Antibody variants against a Flavobacterium glycosyltransferase 2-like protein

Our target is a glycosyltransferase 2-like domain-containing protein from Flavobacterium, possibly just one domain of it: MLAIIIPYYKLTFFEATLQSLAAQTCQDFKVYIGDDASPENPAMLLEKYKGKFDFVYHRFATNLGGTSLTKQWERCITLSGNEEWLMILGDDDVLGRM

Our starting antibody Fv is numbered sequentially along each chain, with H: marking heavy, L: marking light, and target residues left unprefixed: VH: QVQLVESGGGLVKPGGSLRLSCVSSGFTFSIFAMSWVRQAPGGGLEWVANIELDDNFKYYVDSVKGRFTSSRDNTKNSLFLQLNSLRAEDTGIYYCTRDHYGFDNWGQGTLVTVSS VL: DVVLTQSPLSLPVILGQPASISCRSSQSFLSSIDSGSLNWFQQRPGQSPRRLIYKLSDRASGVPERFSGSGSGTDFTLEISRVEAEDVGIYYCMQTLQAPWTFGQGTKVEIK

The two are predicted to dock like this:
Amino acid sequence: MLAIIIPYYKLTFFEATLQSLAAQTCQDFKVYIGDDASPENPAMLLEKYKGKFDFVYHRFATNLGGTSLTKQWERCITLSGNEEWLMILGDDDVLGRM
Amino acid sequence: QVQLVESGGGLVKPGGSLRLSCVSSGFTFSIFAMSWVRQAPGGGLEWVANIELDDNFKYYVDSVKGRFTSSRDNTKNSLFLQLNSLRAEDTGIYYCTRDHYGFDNWGQGTLVTVSS
Amino acid sequence: DVVLTQSPLSLPVILGQPASISCRSSQSFLSSIDSGSLNWFQQRPGQSPRRLIYKLSDRASGVPERFSGSGSGTDFTLEISRVEAEDVGIYYCMQTLQAPWTFGQGTKVEIK
């Protein structure tokens, strides 16, 4: 029932973010990853986490977060479905155990 | 229901100009990136321009750079494409499209004919 | 730029029979996540294109189950399990792997 929105740009700390999601014992969430036209393609990393939690990935055509982080968040939110709750998790943030 | 309606096409001589419009309804226009895609005679599709959530972030394919300018007015749910220095190879049907995991909704298109 | 090459360009079909359209990419989609950047569109006669398949294999809303998409690497396929008269038109693959987003040349499907 929770949408977790990840505006993605950098690989540097992203695996820690993914590991924290995979480590959740309660996985009543779906992850939506919006790639801000990053030069660092996360696809090979994301492949390692297929089946570890429910996620979808989309790459936007042009970078937006370099000038407007809020606008990058807004378009990433459009990727989510009809979840009752949503949160934004950065590509360098970790989710504590819930 | 998502709707996109293009207008402003027509017949123009090489070197001429046209302004295309796309009016949207049925969704929150201001939070979606929008694109223009054209279809040549014979069927080929080409992504022409992309505009992010406001006028500050625009992309153009090389064949139209410096000649075409896209813009949007989020208060009027409207997308625009200014076509300048038109060439015969710009002839085609111009569609506006919404980006939601790619081009999920297309208008009916507006015909641009560039002919001497 | 990623070049998508469709085959065949013209596909005469028999009602009720299967049909298949190939899309080959100039660049490899290296992972299953990258393969989700391959999409298919349908354009019926006199209509604008409509989205058919996105994320490689997901059908857009209202698209019948007879349509399926698959593939990996450089080779992708759209299949129609039982062709119906309404399936006449032009089919395009399109990629969102890297900008600029590009289309295949189209495959015209028509009834024999």
């Amino acid at each position: 029932m929770l949408a977790i929105i990840i505006p993605y740009y950098k690989l540097t700390f992203f695996e820690a973010t993914l590991q924290s999601l995979a480590a959740q014992t309660c996985q009543d969430f779906k992850v939506y990853i919006g790639d801000d036209a990053s030069p660092e393609n996360p696809a090979m990393l994301l492949e390692k986490y297929k089946g570890k939690f429910d996620f979808v990935y989309h790459r936007f055509a042009t970078n937006l977060g370099g000038t407007s982080l809020t606008k990058q968040w807004e378009r990433c939110i459009t990727l989510s479905g009809n979840e009752e709750w949503l949160m934004i998790l950065g590509d360098d943030d970790v989710l504590g155990r819930m | 229901q998502v709707q996109l309606v293009e207008s402003g096409g027509g017949l123009v001589k090489p070197g001429g100009s046209l302004r295309l419009s796309c009016v949207s309804s049925g969704f929150t226009f201001s939070i979606f990136a929008m694109s223009w895609v054209r279809q040549a005679p014979g069927g080929g599709l080409e992504w022409v321009a992309n505009i992010e959530l406001d006028d500050n972030f625009k992309y153009y394919v090389d064949s139209v750079k410096g000649r075409f300018t896209s813009s949007r007015d989020n208060t009027k749910n409207s997308l625009f494409l200014q076509l300048n220095s038109l060439r015969a190879e710009d002839t085609g049907i111009y569609y506006c499209t919404r980006d939601h995991y790619g081009f999920d909704n297309w208008g009916q298109g507006t015909l641009v004919t560039v002919s001497s | 730029d990623v070049v998508l090459t469709q085959s065949p360009l013209s596909l005469p079909v028999i009602l009720g029979q299967p049909a298949s359209i190939s899309c080959r990419s100039s660049q490899s989609f290296l992972s299953s996540i990258d393969s989700g950047s391959l999409n298919w569109f349908q354009q019926r006669p006199g209509q604008s294109p409509r989205r058919l398949i996105y994320k490689l294999s997901d059908r857009a809303s209202g698209v019948p189950e007879r349509f399926s998409g698959s593939g990996s690497g450089t080779d992708f396929t759209l299949e129609i399990s039982r062709v119906e008269a309404e399936d006449v038109g032009i089919y395009y693959c399109m990629q969102t792997l890297q900008a600029p987003w590009t289309f295949g040349q189209g495959t015209k499907v028509e009834i024999k």

Every structure and binding effect we discuss is inferred by computation, and none has been observed experimentally.

We begin in CDR-L1, with L to M at position L:30 and S to D at position L:31. The leucine grazes M44, and the serine rests on A43, both in a target helix. This variant is predicted to bind more loosely, so the starting design remains our template, the best design so far. The methionine finds no stable contact. The aspartate keeps A43 and hydrogen-bonds to the M44 backbone, but sits near E47, where repulsion may outweigh that gain.

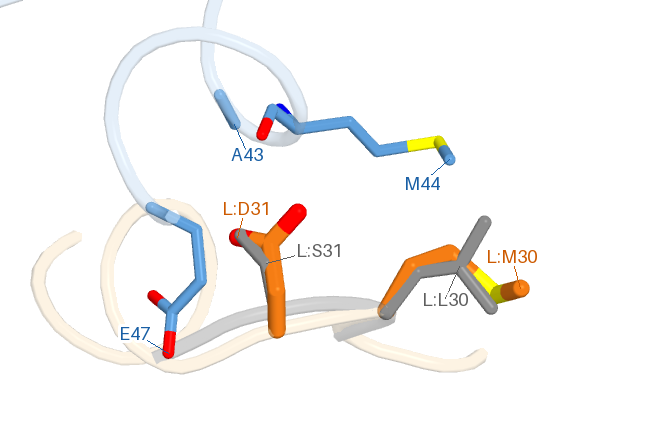
Here are S to D at L:31 and L to M at L:30 near A43, M44 and E47, with old side chains gray, new ones orange and target residues blue. The close-ups each come from a single predicted structure, whose polar contacts are dashed; the discussion ignores those that don't recur across predictions.

Next come I to N at position H:31, in CDR-H1, and D to I at position H:99, in CDR-H3. The isoleucine lies against helical E74 and T78, while the aspartate only brushes H58 and F60. In the model, the pair seems to hurt binding. Neither new residue holds a contact, and H:F32 and H:H100 stop packing against T78, suggesting that the grip on this helix loosens.

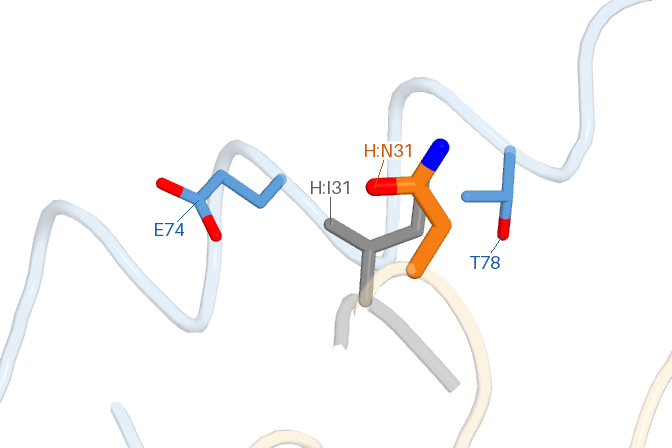
We see I to N at H:31 beside E74 and T78.

Now take H to L at position H:100, Y to M at position H:101 and I to N at position L:33. In CDR-H3, the histidine bonds to the T78 backbone, and the tyrosine covers V56, H58 and L79 while bonding to the L79 backbone. The isoleucine nestles among A43, L46, K50, F55 and Y57. These replacements render the binder far less potent in prediction, with no reliable placement on the target. Losing polar anchors and hydrophobic packing together could explain it, but we cannot apportion the blame.

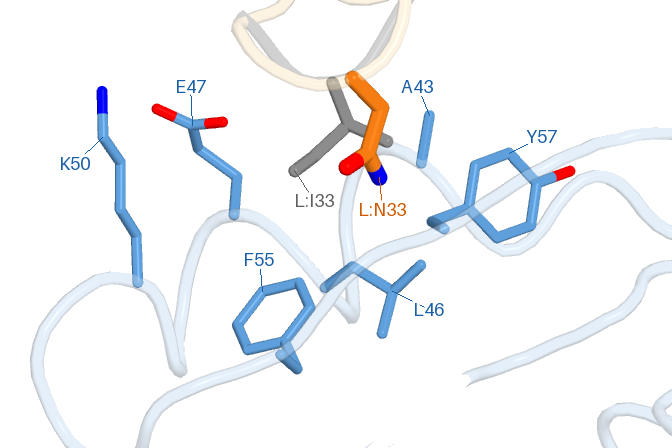
This view shows I to N at L:33 with A43, L46, E47, K50, F55 and Y57.

Consider I to L at position L:33, in that same patch, with W to F at position L:101, where CDR-L3 touches A61. We get looser predicted binding. Phenylalanine still reaches A61, and leucine keeps A43, L46 and F55 but loses K50 and Y57. The patch may be sensitive to shape as well as greasiness.

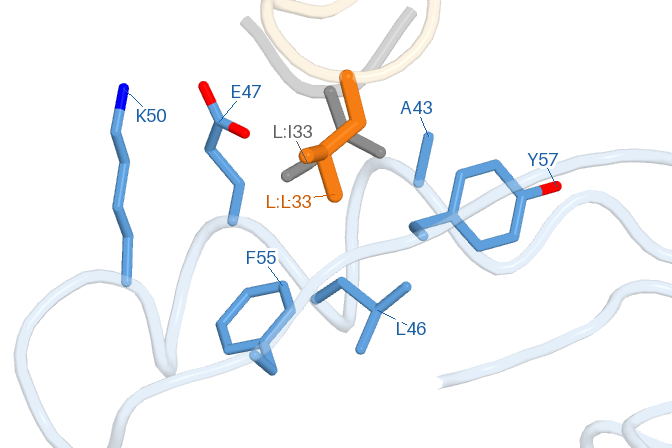
I to L at L:33 appears among A43, L46, E47, K50, F55 and Y57.

Our next variant combines F to N at position H:57, S to T at position L:31 and Q to N at position L:98. The CDR-H2 phenylalanine leans on loop residues L64 and T67, the serine meets A43, and the CDR-L3 glutamine has no lasting partner. By computation, the combination seems to help binding, and it becomes the template. H:N57 keeps L64 and hydrogen-bonds to T67, L:T31 reaches M44 as well as A43, and the L:I33 backbone bonds to E47. L:N98 makes no stable contact, so the other replacements are likelier contributors.

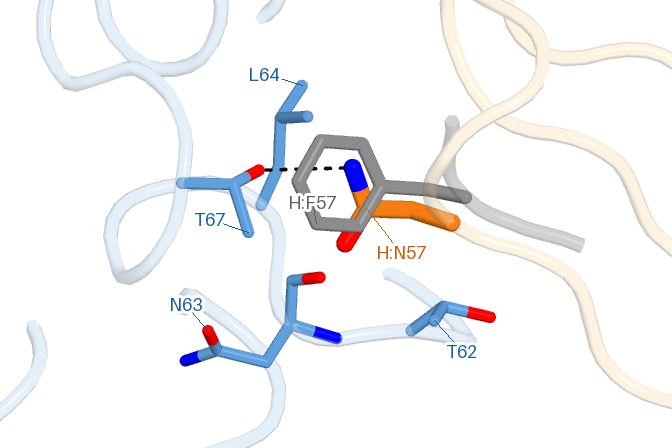
Here is F to N at H:57 beside T62, N63, L64 and T67.

We turn to L to R at position H:53, in CDR-H2, and K to R at position L:55, in CDR-L2. The leucine contacts L64, K71 and R75, and the lysine skims V56. The pair renders the binder less potent by prediction. H:R53 keeps K71 and forms a salt bridge with E74, while L:R55 settles against V56. But the packing at position H:53 shrinks and H:I31 loses E74, which the bridge apparently does not repay on this template.

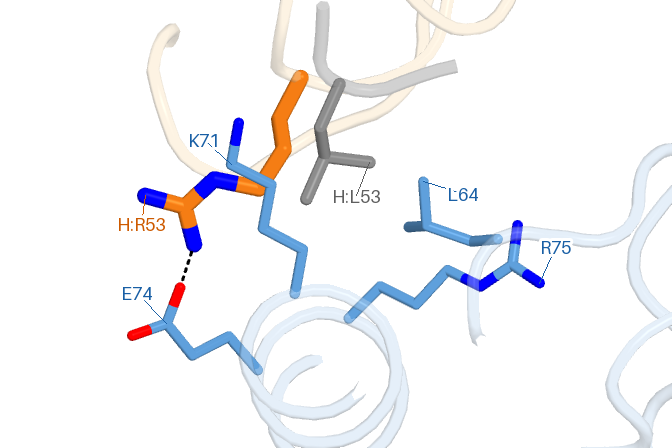
L to R at H:53 is drawn with L64, K71, E74 and R75.

Now pair K to R at position L:55, again beside V56, with S to D at position L:32, whose serine hydrogen-bonds to E47 and K50. This variant is expected to bind about as well as the template, which we keep. The arginine again meets V56. The aspartate retains the backbone bond to E47 and pairs with K50, but brings its charge close to E47, so attraction and repulsion may cancel.

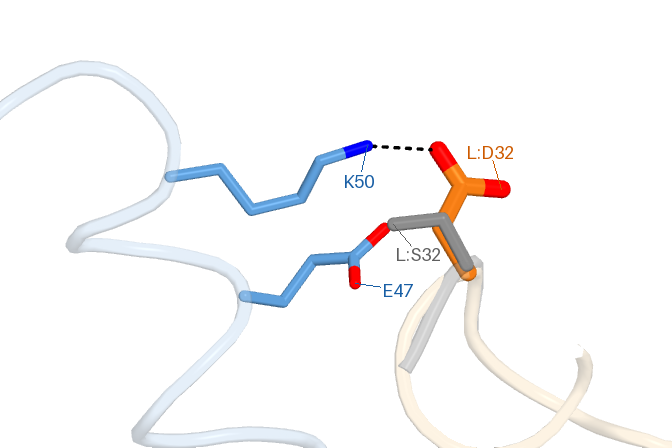
We see S to D at L:32 alongside E47 and K50.

Next we have E to D at position H:52, N back to F at position H:57 and I to S at position L:33. The CDR-H2 glutamate touches T62 and L64 and forms a salt bridge with R75, the asparagine bonds to T67, and the isoleucine fills its hydrophobic patch. The set seems to hurt modelled binding badly. Aspartate preserves the bridge, and phenylalanine trades the T67 bond for packing. Serine keeps only Y57, and L:S32 loses its bond to K50, making the emptied patch our leading suspect.

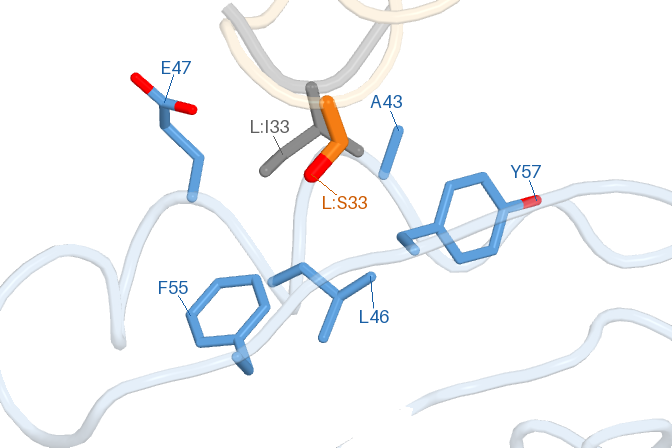
I to S at L:33 is shown with A43, L46, E47, F55 and Y57.

Staying in CDR-L1, we try S to Y at position L:32 and I to P at position L:33. The serine bonds to E47 and K50, and the isoleucine adds a backbone bond to E47 to its packing. The pair renders the binder less potent in the calculation. Tyrosine takes over F55 and Y57, while proline touches only K50. Proline has no backbone hydrogen to donate, and the tyrosine probably compensates only partly.

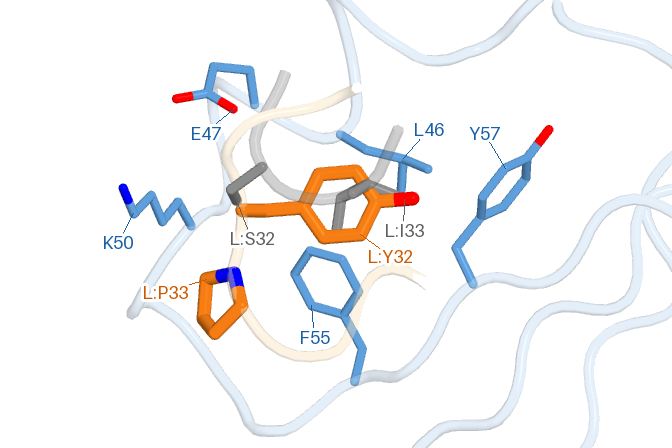
With the old binder laid onto the new pose, I to P at L:33 and S to Y at L:32 appear near L46, E47, K50, F55 and Y57.

Further along that loop come D to G at position L:34 and S to L at position L:37. The aspartate hydrogen-bonds to N41, and the serine has no regular partner. Predicted binding is tighter, and this becomes our template. Glycine gives up the bond and just grazes A43, but leucine lies against strand residues Y57, H58 and R59, and L:L30 reaches N41. The added packing is a plausible cause, though glycine may also let the loop settle.

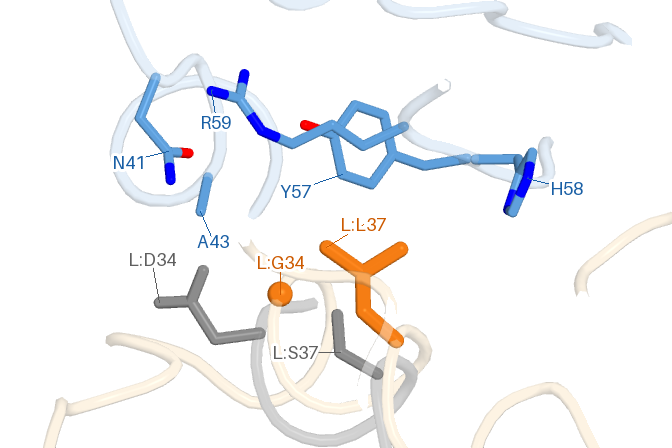
Here are S to L at L:37 and D to G at L:34 with N41, A43, Y57, H58 and R59.

Now consider L to A at position H:53 and L to D at position L:30. The first leucine rests on K71 and R75, the second on N41 and A43. These replacements seem to hurt computed binding severely. Alanine scarcely reaches K71, and aspartate holds no contact. H:D54 also loses its salt bridge to K71, and L:T31 its bond to E47, so both leucines may support their neighbours.

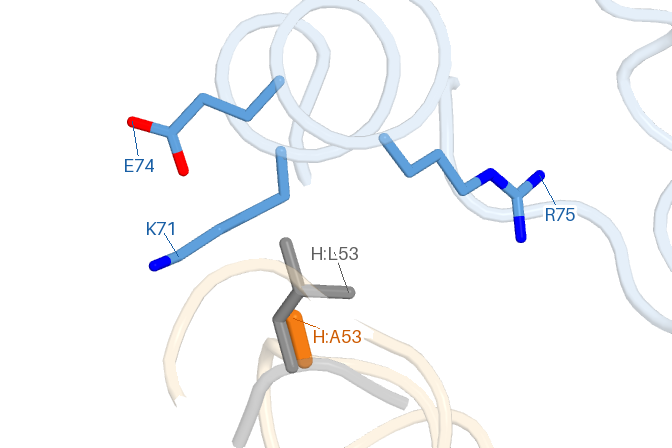
L to A at H:53 is seen beside K71, E74 and R75.

Next are L to I at position H:53, T to K at position L:31 and L to K at position L:37. The leucines cover K71 and R75, and Y57 through R59, respectively. The threonine sits on A43 and M44, bonding to E47 and the A43 backbone. The set renders the binder much less potent by prediction, and no convincing complex emerges. Lysine might crowd the threonine's site or be repelled by R59, but without a structure that is conjecture.

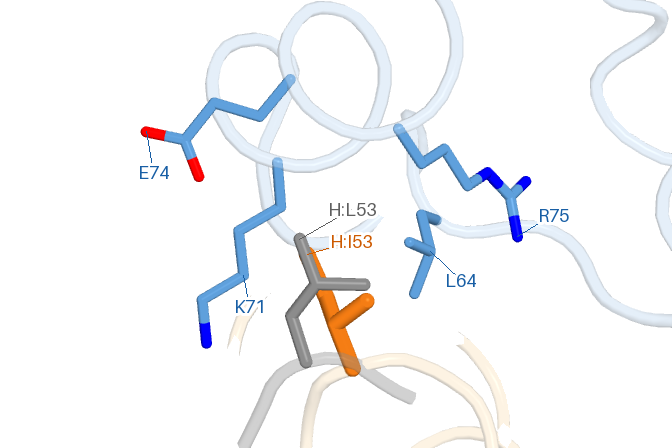
This view shows L to I at H:53 with L64, K71, E74 and R75.

We now combine L to R at position H:53, H to L at position H:100 and W to Y at position L:101. The old residues touch K71 and R75, T78, and F60 and A61, respectively. Modelled binding roughly matches the template, which stays. Arginine pairs with E74 and tyrosine bonds to the A61 backbone, while leucine gives up the T78 bond, and CDR-H2 loses bonds to T62 and T67. Gains and losses plausibly balance.

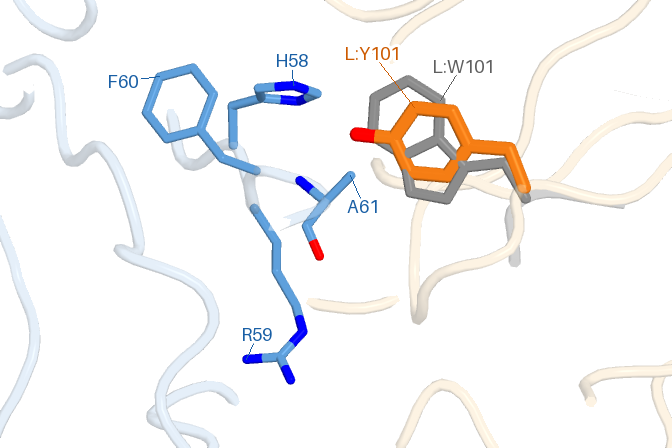
W to Y at L:101 appears with H58, R59, F60 and A61.

Then come Y to Q at position H:59, L to F at position L:30 and G back to D at position L:34. The CDR-H2 tyrosine lies on T62, the leucine meets N41 and A43, and the glycine brushes A43. In prediction, this seems to hurt binding. Glutamine bonds to T62 and the A61 backbone, and aspartate engages N41 and R59. Yet phenylalanine finds no partner, L:T31 loses its hydrogen bonds, and framework residue H:W47 leaves A61. Those losses may outweigh the new polar contacts.

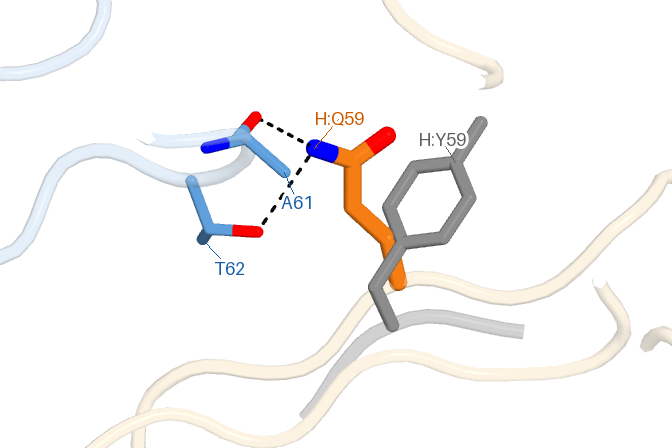
Here is Y to Q at H:59 beside A61 and T62.

Take E to I at position H:52 and Y to N at position H:101. The glutamate bonds to T62, touches L64 and pairs with R75, while the tyrosine spans V56, H58 and L79. The pair renders the binder far less potent in the model, leaving no trustworthy docking arrangement. Isoleucine cannot form the salt bridge and asparagine lacks the broad ring, so either could be responsible.

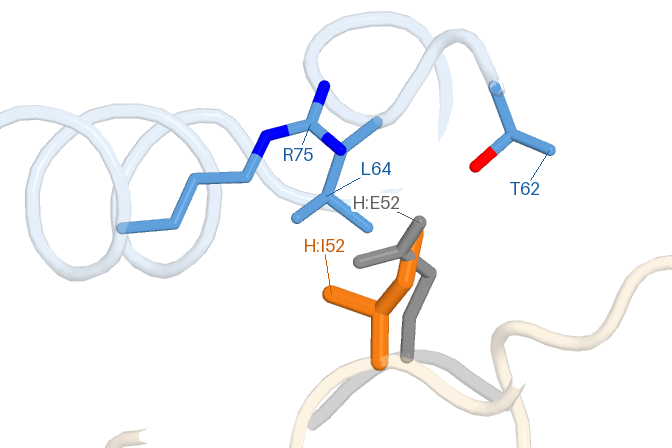
We see E to I at H:52 with T62, L64 and R75.

We revisit L to R at position H:53 and K to R at position L:55, now with L:G34 and L:L37 in place. The leucine contacts K71 and R75, and the lysine skims V56. This time the variant is predicted to bind more tightly, and it becomes the template. H:R53 forms a salt bridge with E74 and also bonds to its backbone, while L:R55 sits near the like charge of K30. The fuller hold on E74 may explain the gain, perhaps because the altered CDR-L1 seats the antibody differently.

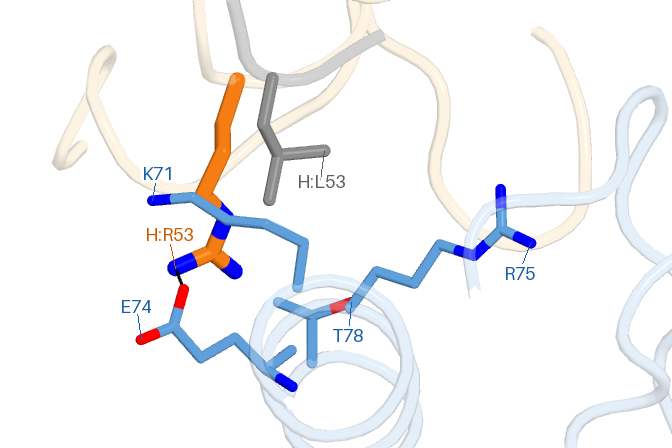
L to R at H:53 is shown with K71, E74, R75 and T78.

Next we try E to D at position H:52, T to R at position L:31 and A to W at position L:99. The glutamate pairs with R75, the threonine fits against A43, M44 and E47, and the CDR-L3 alanine touches A61. The combination seems to hurt predicted binding greatly, and no dependable pose results. Aspartate kept the R75 bridge earlier, so I suspect the bulky replacements at closely fitted sites.

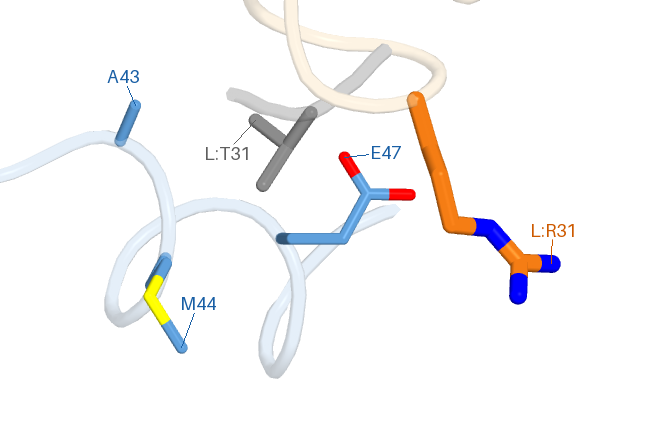
T to R at L:31 is drawn beside A43, M44 and E47.

Now consider F to L at position H:32, G to V at position H:102 and L to Y at position L:30. The phenylalanine grazes T78, the glycine grazes H58, and the leucine covers N41, A43 and M44. These replacements render the binder much less potent by computation. Leucine rests on T78, valine hardly meets H58, and tyrosine loses M44. H:R53 loses its packing and backbone bond at E74, and H:W47 leaves A61, though these contacts do not fully explain so large a drop.

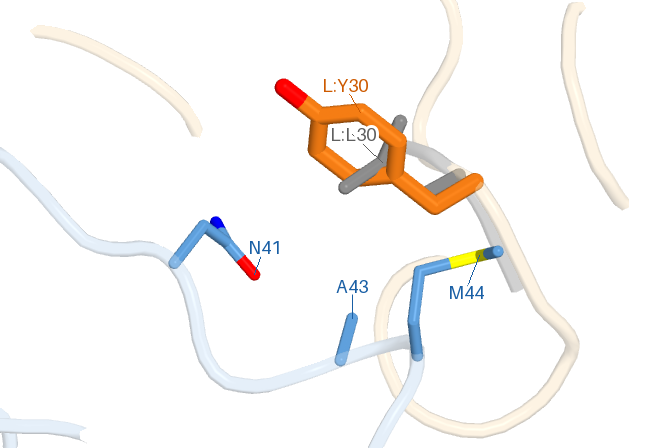
Here is L to Y at L:30 with N41, A43 and M44.

Our best design therefore carries H:R53, H:N57, L:T31, L:G34, L:L37, L:R55 and L:N98, and is predicted to bind far better than the start, with a confidently modelled interface: VH: QVQLVESGGGLVKPGGSLRLSCVSSGFTFSIFAMSWVRQAPGGGLEWVANIERDDNNKYYVDSVKGRFTSSRDNTKNSLFLQLNSLRAEDTGIYYCTRDHYGFDNWGQGTLVTVSS VL: DVVLTQSPLSLPVILGQPASISCRSSQSFLTSIGSGLLNWFQQRPGQSPRRLIYRLSDRASGVPERFSGSGSGTDFTLEISRVEAEDVGIYYCMQTLNAPWTFGQGTKVEIK

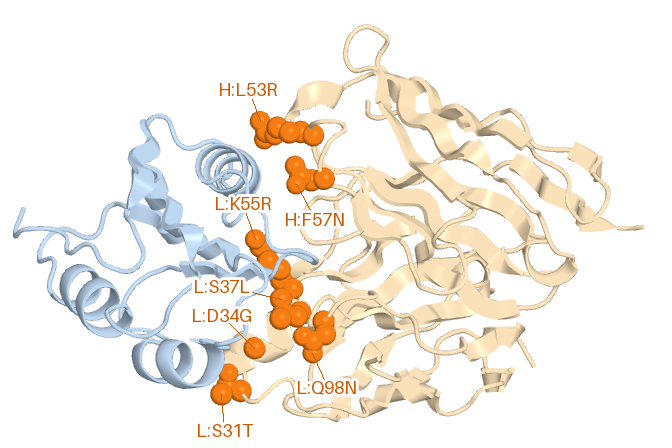
The whole final complex has the target pale blue, the binder pale orange and side chains that differ from the start as orange spheres.

So what does this target want? The predictions favor isoleucine at L:33 in the patch around L46, F55 and Y57, and leucines at L:30 and L:37 against the neighbouring helix and strand. They favor small hydroxyl side chains at L:31 and L:32 for bonding to E47 and K50, although aspartate appears tolerated at L:32. On the heavy chain, they favor an acid at H:52 facing R75, tyrosine at H:101 over H58 and L79, and arginine at H:53 facing E74, the last only with the remodelled CDR-L1.

They disfavor small or polar residues at L:33, charge at L:31 or L:37, and aromatic or acidic residues at L:30. Every variant changes several positions, so these preferences remain inferences. Above all, the predictions discourage giving up fitted packing merely to add polar contacts.